Mutations in an antibody Fv modelled against a bacterial glutathione S-transferase N-terminal domain-containing protein

The target was a bacterial protein containing a glutathione S-transferase N-terminal domain, and the binding site spanned helices and adjoining loops.

Target sequence: MLELYQFEECPYSTQVRLKMSEWEIDYVLRNVSKLKPKRRRLKKVSGQTGVPTLIDSGRNVIIPGDEKKIIAYLRKHYRPTSIY

Starting Fv: VH: EVQLVESGGGLVQPGGSLRLSCAASGFSVSKYAMHWVRQAPGKGLEWVAVIDSDGTLKAYADSVKGRFTISADTSKNTAYLQMNSLRAEDTAVYYCARTMDEASPTLAYWGQGTLVTVSS VL: DIQMTQSPSSLSASVGDRVTITCRASQDVLKWLAWYQQKPGKAPKLLIYSASKLQSGVPSRFSGSGSGTDFTLTISSLQPEDFATYYCQQNFQRPSTFGQGTKVEIK

The helices contributed Pro11, Tyr12, Thr14, Gln15, Leu18, Lys36, Pro37, Glu67 and Lys68, and the loops Phe7 to Cys10, Lys34, Leu35, Gly50, Gly65 and Asp66. Antibody residues are marked heavy or light and numbered sequentially along each chain; unmarked residues belong to the target.

All structures and outcomes were computed, with each verdict resting on a modelled interface rather than an experiment. Each mutant was made from, and compared with, the best design so far, called the reference, which was initially the starting Fv.

1. Heavy D101L, in CDR-H3, was predicted to impair binding. The aspartate had made no stable contact with the target, and the mutant could not be placed reliably, so the contacts offered no explanation.

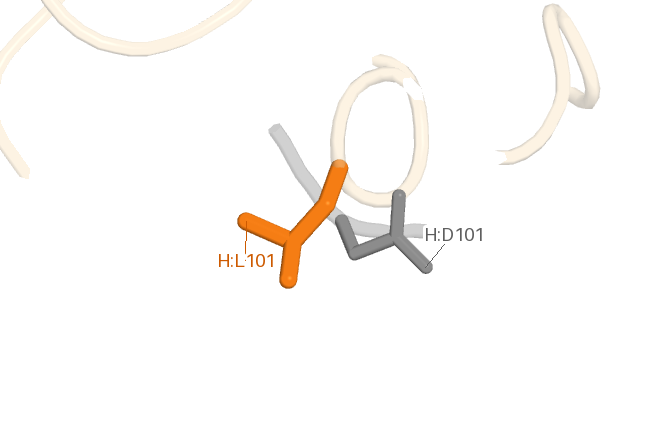
Heavy D101L, with the old side chain gray and the new one orange; no target residue, otherwise blue, is near enough to be drawn. Dashes in these pictures mark polar contacts in a single prediction; a bond that most other predictions lack is treated as absent in the text.

2. Heavy K31Y, in CDR-H1, was predicted to improve binding, and the mutant became the reference. The lysine had found no lasting partner, whereas the tyrosine lay against Pro37, and light Trp32 gained contact with Thr14. Aromatic rings stack well on proline, which plausibly accounted for the gain.

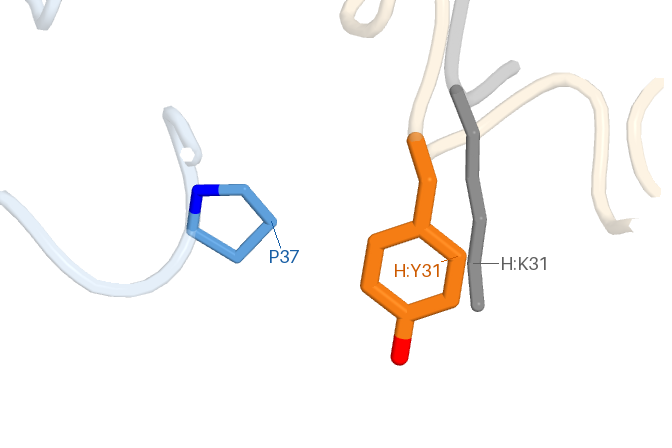
Heavy K31Y with target Pro37.

3. The mutant combining heavy D54Q (CDR-H2) and heavy A103I (CDR-H3) was predicted to bind much more weakly. The aspartate had rested against Lys36, forming a salt bridge with it, and had hydrogen-bonded to Thr49. The alanine had nestled against Phe7, Glu9 and Lys34. No reliable complex emerged, and the loss of charge could not be separated from the added bulk.

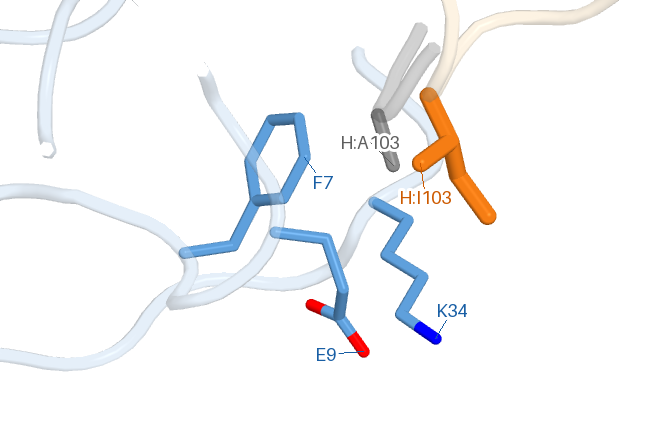
Heavy A103I with target Phe7, Glu9 and Lys34.

4. On its own, heavy A103L was predicted to impair binding severely. Again the placement of the Fv was uncertain. The alanine's niche beside Phe7, Glu9 and Lys34 may have been poorly shaped for a branched side chain.

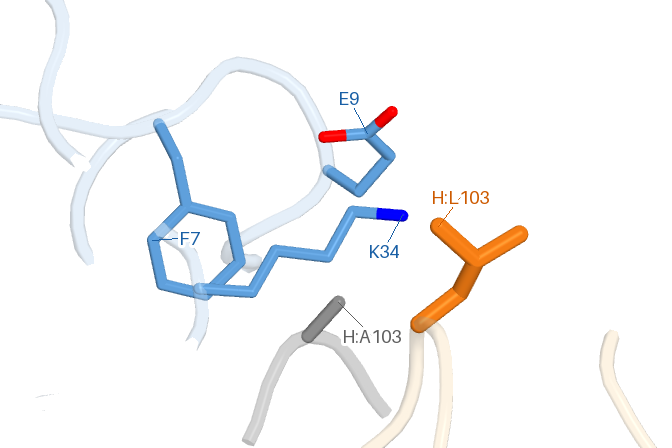
Heavy A103L with target Phe7, Glu9 and Lys34.

5. Much weaker binding was also predicted for heavy A103K. The lysine retained contact with Phe7 and Lys34 but lost Glu9, forming no salt bridge with it. A long, positively charged side chain beside Lys34 was probably unfavorable.

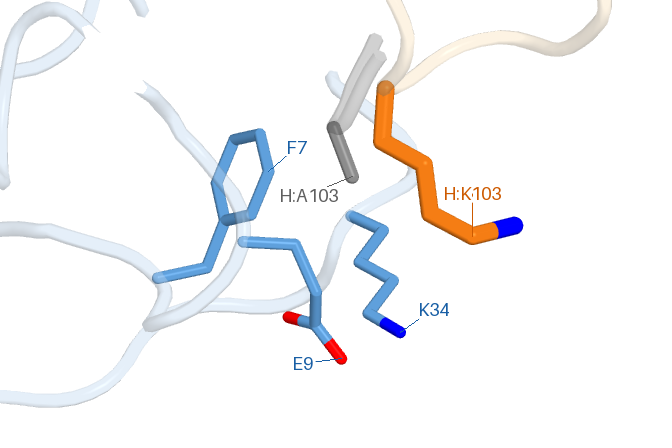
Heavy A103K with target Phe7, Glu9 and Lys34.

6. Heavy T56I, in CDR-H2, was predicted to impair binding. The threonine had only grazed Lys36, and the isoleucine made no persistent contact, while light Trp32 shifted from Thr14 to Glu9. The added hydrophobic surface apparently found nothing to cover.

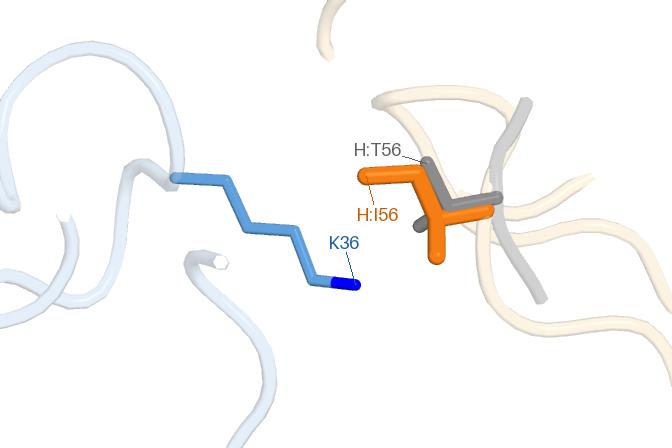
Heavy T56I with target Lys36.

7. With light W32T, in CDR-L1, the Fv was predicted to bind more weakly. The tryptophan had covered Pro11 and Thr14, but the threonine reached only Pro11, suggesting that a small side chain could not span this end of the helix.

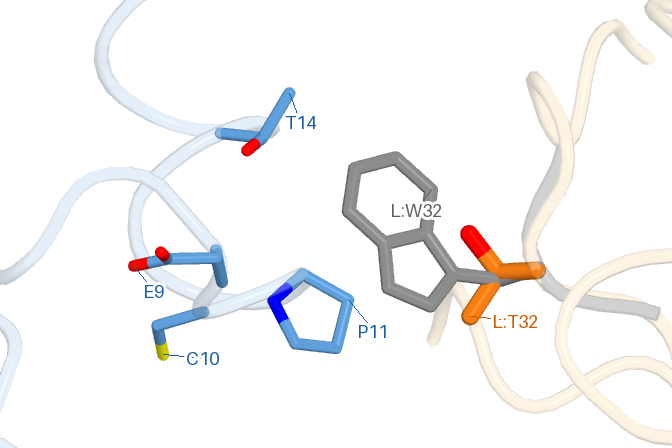
Light W32T with target Glu9, Cys10, Pro11 and Thr14.

8. Heavy D52L, in CDR-H2, was predicted to weaken binding. A salt bridge to Lys36 gave way to a glancing contact with Gly65. Heavy Leu57 newly met Asp66 and heavy Pro105 met Tyr12, but these contacts seemingly did not make up for the lost charge pair.

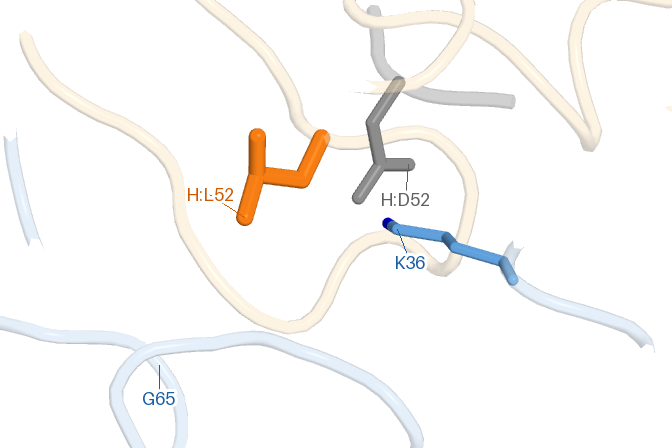
Heavy D52L with target Lys36 and Gly65.

9. The heavy A103Y mutant was predicted to bind more weakly. The tyrosine kept Phe7 and Lys34 but lost Glu9. Light Trp32 moved from Thr14 to Glu9, and light Arg94 gained a hydrogen bond to Tyr12. Alanine still appeared to fit best, although size alone could not explain why tyrosine cost less than leucine or lysine.

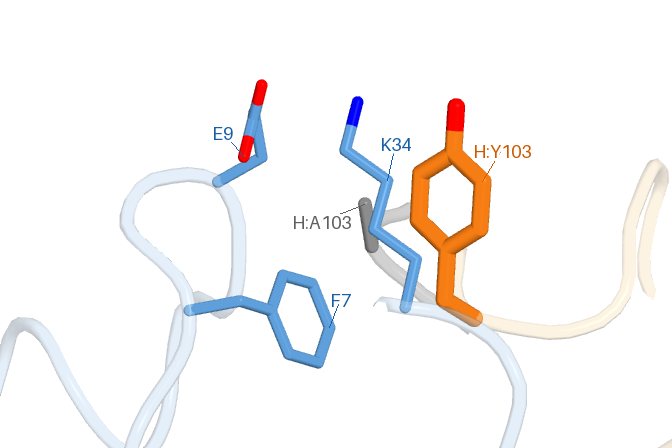
Heavy A103Y with target Phe7, Glu9 and Lys34.

10. Light Q93D, in CDR-L3, was predicted to impair binding. The glutamine had merely brushed Gln15, whereas the aspartate hydrogen-bonded to it and formed a salt bridge with Lys68. It also lay close to Glu67, however, and repulsion between the two acids may have outweighed those gains.

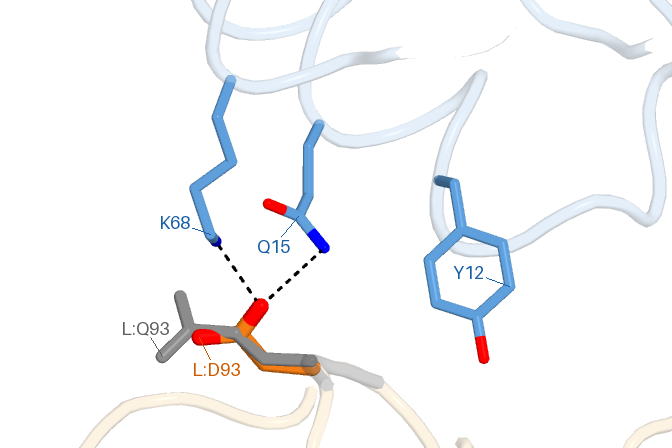
Light Q93D with target Tyr12, Gln15 and Lys68.

11. Together, heavy D54S and heavy A103N were predicted to impair binding. The serine kept none of the aspartate's contacts with Lys36 and Thr49. The asparagine stayed against Phe7, lost Glu9, and hydrogen-bonded to Arg39 and the Lys34 backbone. Elsewhere, heavy Leu57 reached Asp66, heavy Glu102 bonded to the Lys36 backbone and light Trp32 met Glu9, while light Phe92 left Pro11. The lost salt bridge was a plausible cause, but neither mutation was tested alone.

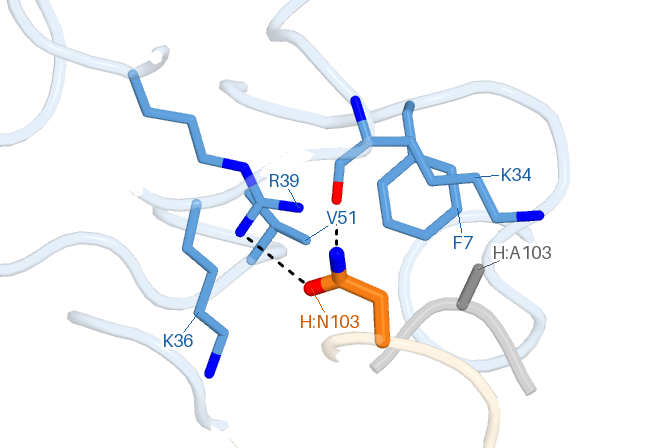
Heavy A103N with target Phe7, Lys34, Lys36, Arg39 and Val51, the old binder superposed on the new pose.

12. The light W32Y mutant was predicted to bind more tightly and became the reference, retaining heavy K31Y. Where the tryptophan had lain against Pro11 and Thr14, the tyrosine still covered Pro11 and formed hydrogen bonds to Thr14 and the Glu9 backbone. The gain could have come from these bonds or from a better fit of the smaller ring.

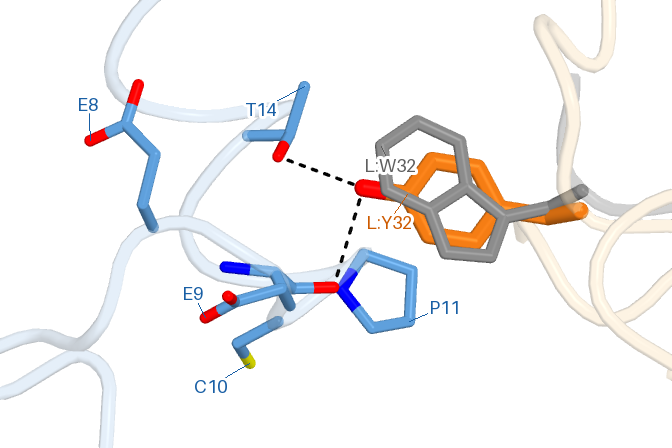
Light W32Y with target Glu8, Glu9, Cys10, Pro11 and Thr14.

13. Heavy S53D (CDR-H2) with heavy S104Y (CDR-H3) was predicted to improve binding, and both were carried into the new reference. At heavy position 53, the serine's contact and hydrogen bond with Lys36 were replaced by a salt bridge to it and contact with Gly50. At heavy position 104, a serine with no regular partner became a tyrosine seated against Phe7, Cys10 and Tyr12. Heavy Asp101 also gained Leu35 and light Tyr32 gained Cys10, while heavy Ala103 lost Lys34. Both charge pairing and aromatic burial were plausible benefits, and their shares remained unresolved.

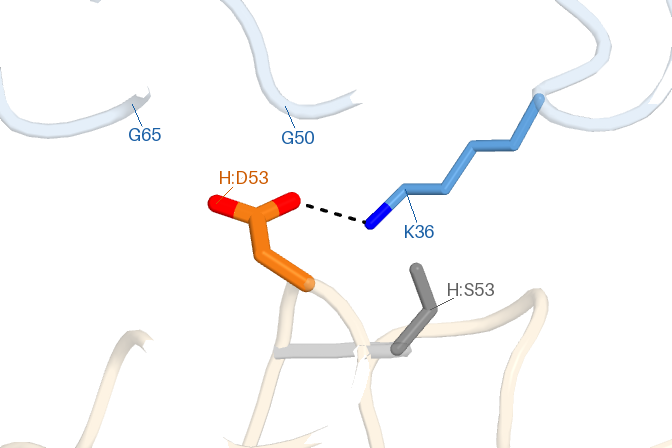
Heavy S53D with target Lys36, Gly50 and Gly65, the old binder superposed on the new pose.

14. Weaker binding was predicted for light Q93S. Glutamine and serine each made only marginal contact with Gln15, so the contacts did not account for the difference.

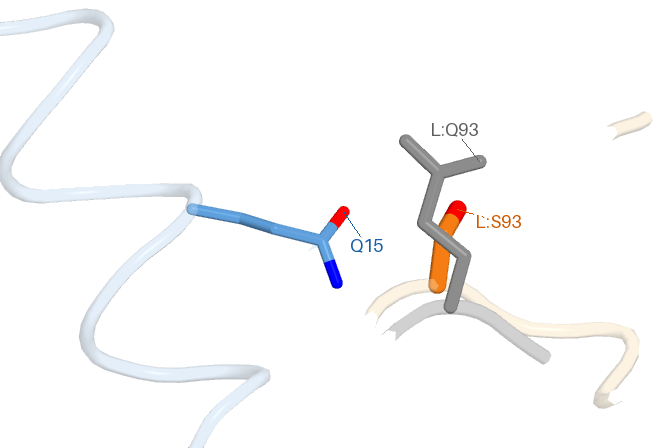
Light Q93S with target Gln15.

15. Heavy G55W, in CDR-H2, was predicted to leave binding essentially unchanged and was not retained. Neither residue engaged the target consistently, although heavy Asp54 gained hydrogen bonds to Thr49, including its backbone. The large ring presumably lay outside the interface.

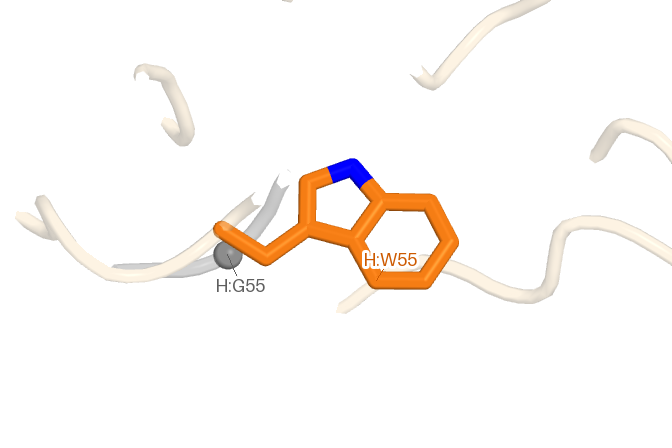
Heavy G55W, with no target residue near enough to be drawn.

16. Introduced into the current reference, heavy D101L was again predicted to impair binding. The aspartate now touched Leu35, as did the leucine. However, light Phe92 lost Pro11, light Arg94 lost its backbone hydrogen bond to Lys68, and heavy Asp53 shifted its packing from Gly50 to Lys36. The aspartate may have helped shape CDR-H3, which would fit both results at this position.

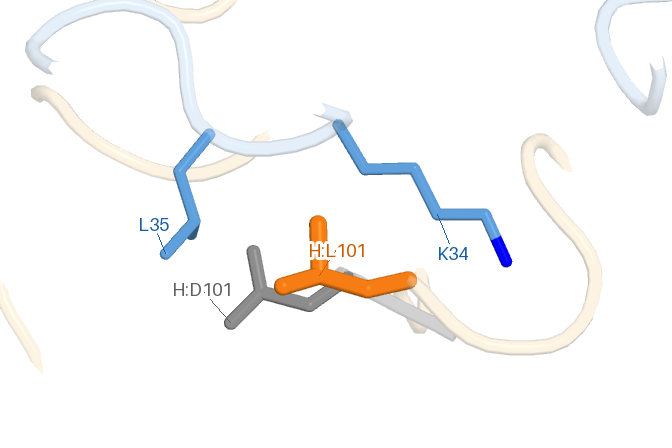
Heavy D101L with target Lys34 and Leu35.

17. The mutant carrying light L33F (CDR-L1) and light F92V (CDR-L3) was predicted to bind far more weakly. Neither residue at light position 33 held a contact with the target. At light position 92, the valine preserved the backbone hydrogen bond to Gln15 but lost the phenylalanine's packing against Pro11 and Gln15. Heavy Asp101 also left Leu35, heavy Pro105 left Tyr12, and heavy Asp53 shifted from Gly50 toward Lys36. Removal of the ring was a likely contributor, though a disturbance from light Phe33 could not be excluded.

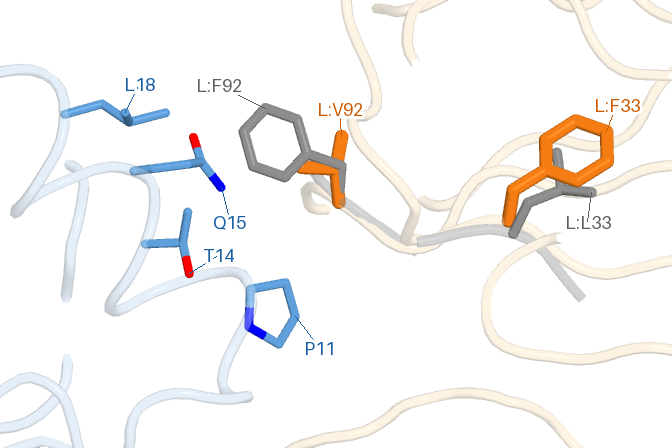
Light F92V and light L33F with target Pro11, Thr14, Gln15 and Leu18.

18. Light Y32F was predicted to bind about as tightly as the reference, which kept its tyrosine. The phenylalanine lay against Cys10, Pro11 and Thr14 without the hydrogen bonds to Thr14 and the Glu9 backbone. The advantage over tryptophan therefore probably owed more to ring fit than to the hydroxyl.

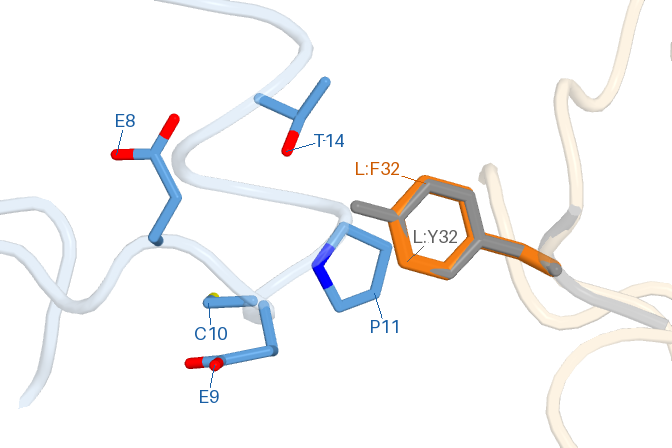
Light Y32F with target Glu8, Glu9, Cys10, Pro11 and Thr14.

The best design overall was mutant 13, carrying heavy K31Y, S53D and S104Y and light W32Y. It was predicted to bind far more tightly than the starting Fv, and its interface was modelled with confidence.

Final Fv: VH: EVQLVESGGGLVQPGGSLRLSCAASGFSVSYYAMHWVRQAPGKGLEWVAVIDDDGTLKAYADSVKGRFTISADTSKNTAYLQMNSLRAEDTAVYYCARTMDEAYPTLAYWGQGTLVTVSS VL: DIQMTQSPSSLSASVGDRVTITCRASQDVLKYLAWYQQKPGKAPKLLIYSASKLQSGVPSRFSGSGSGTDFTLTISSLQPEDFATYYCQQNFQRPSTFGQGTKVEIK

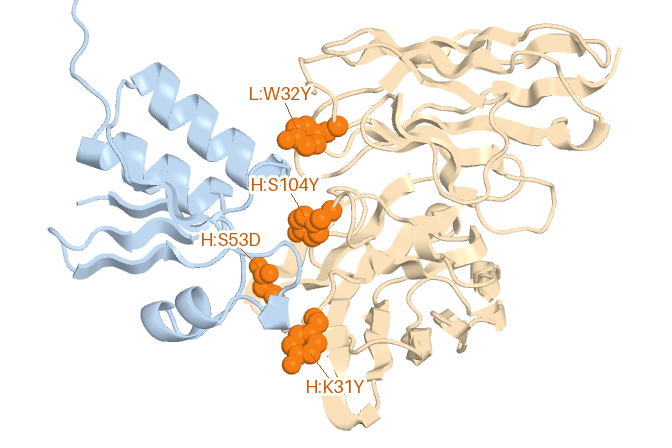
The final complex, with the target pale blue, the binder pale orange and side chains that differ from the start as orange spheres.

Overall, the predictions favored rings against the target's prolines and nearby nonpolar surface: tyrosine at heavy 31 on Pro37, and tyrosine or phenylalanine at light 32 on Cys10, Pro11 and Thr14. Light Phe92 and heavy Pro105 also covered Pro11, and heavy Tyr104 lay against Phe7, Cys10 and Tyr12. Around Lys36 they favored acids, at heavy 52 and probably heavy 53. The support for light Phe92, heavy Asp53 and heavy Tyr104 came only from paired mutations. Light Arg94, never varied, completed the interface against Tyr12, Glu67 and Lys68.

The predictions also favored keeping heavy Thr56, Asp101 and Ala103, light Gln93 and, less certainly, heavy Asp54. They argued against larger side chains at heavy 103, a small one at light 32, an acid near Glu67, and hydrophobic replacements for the polar residues at heavy 52, 56 and 101.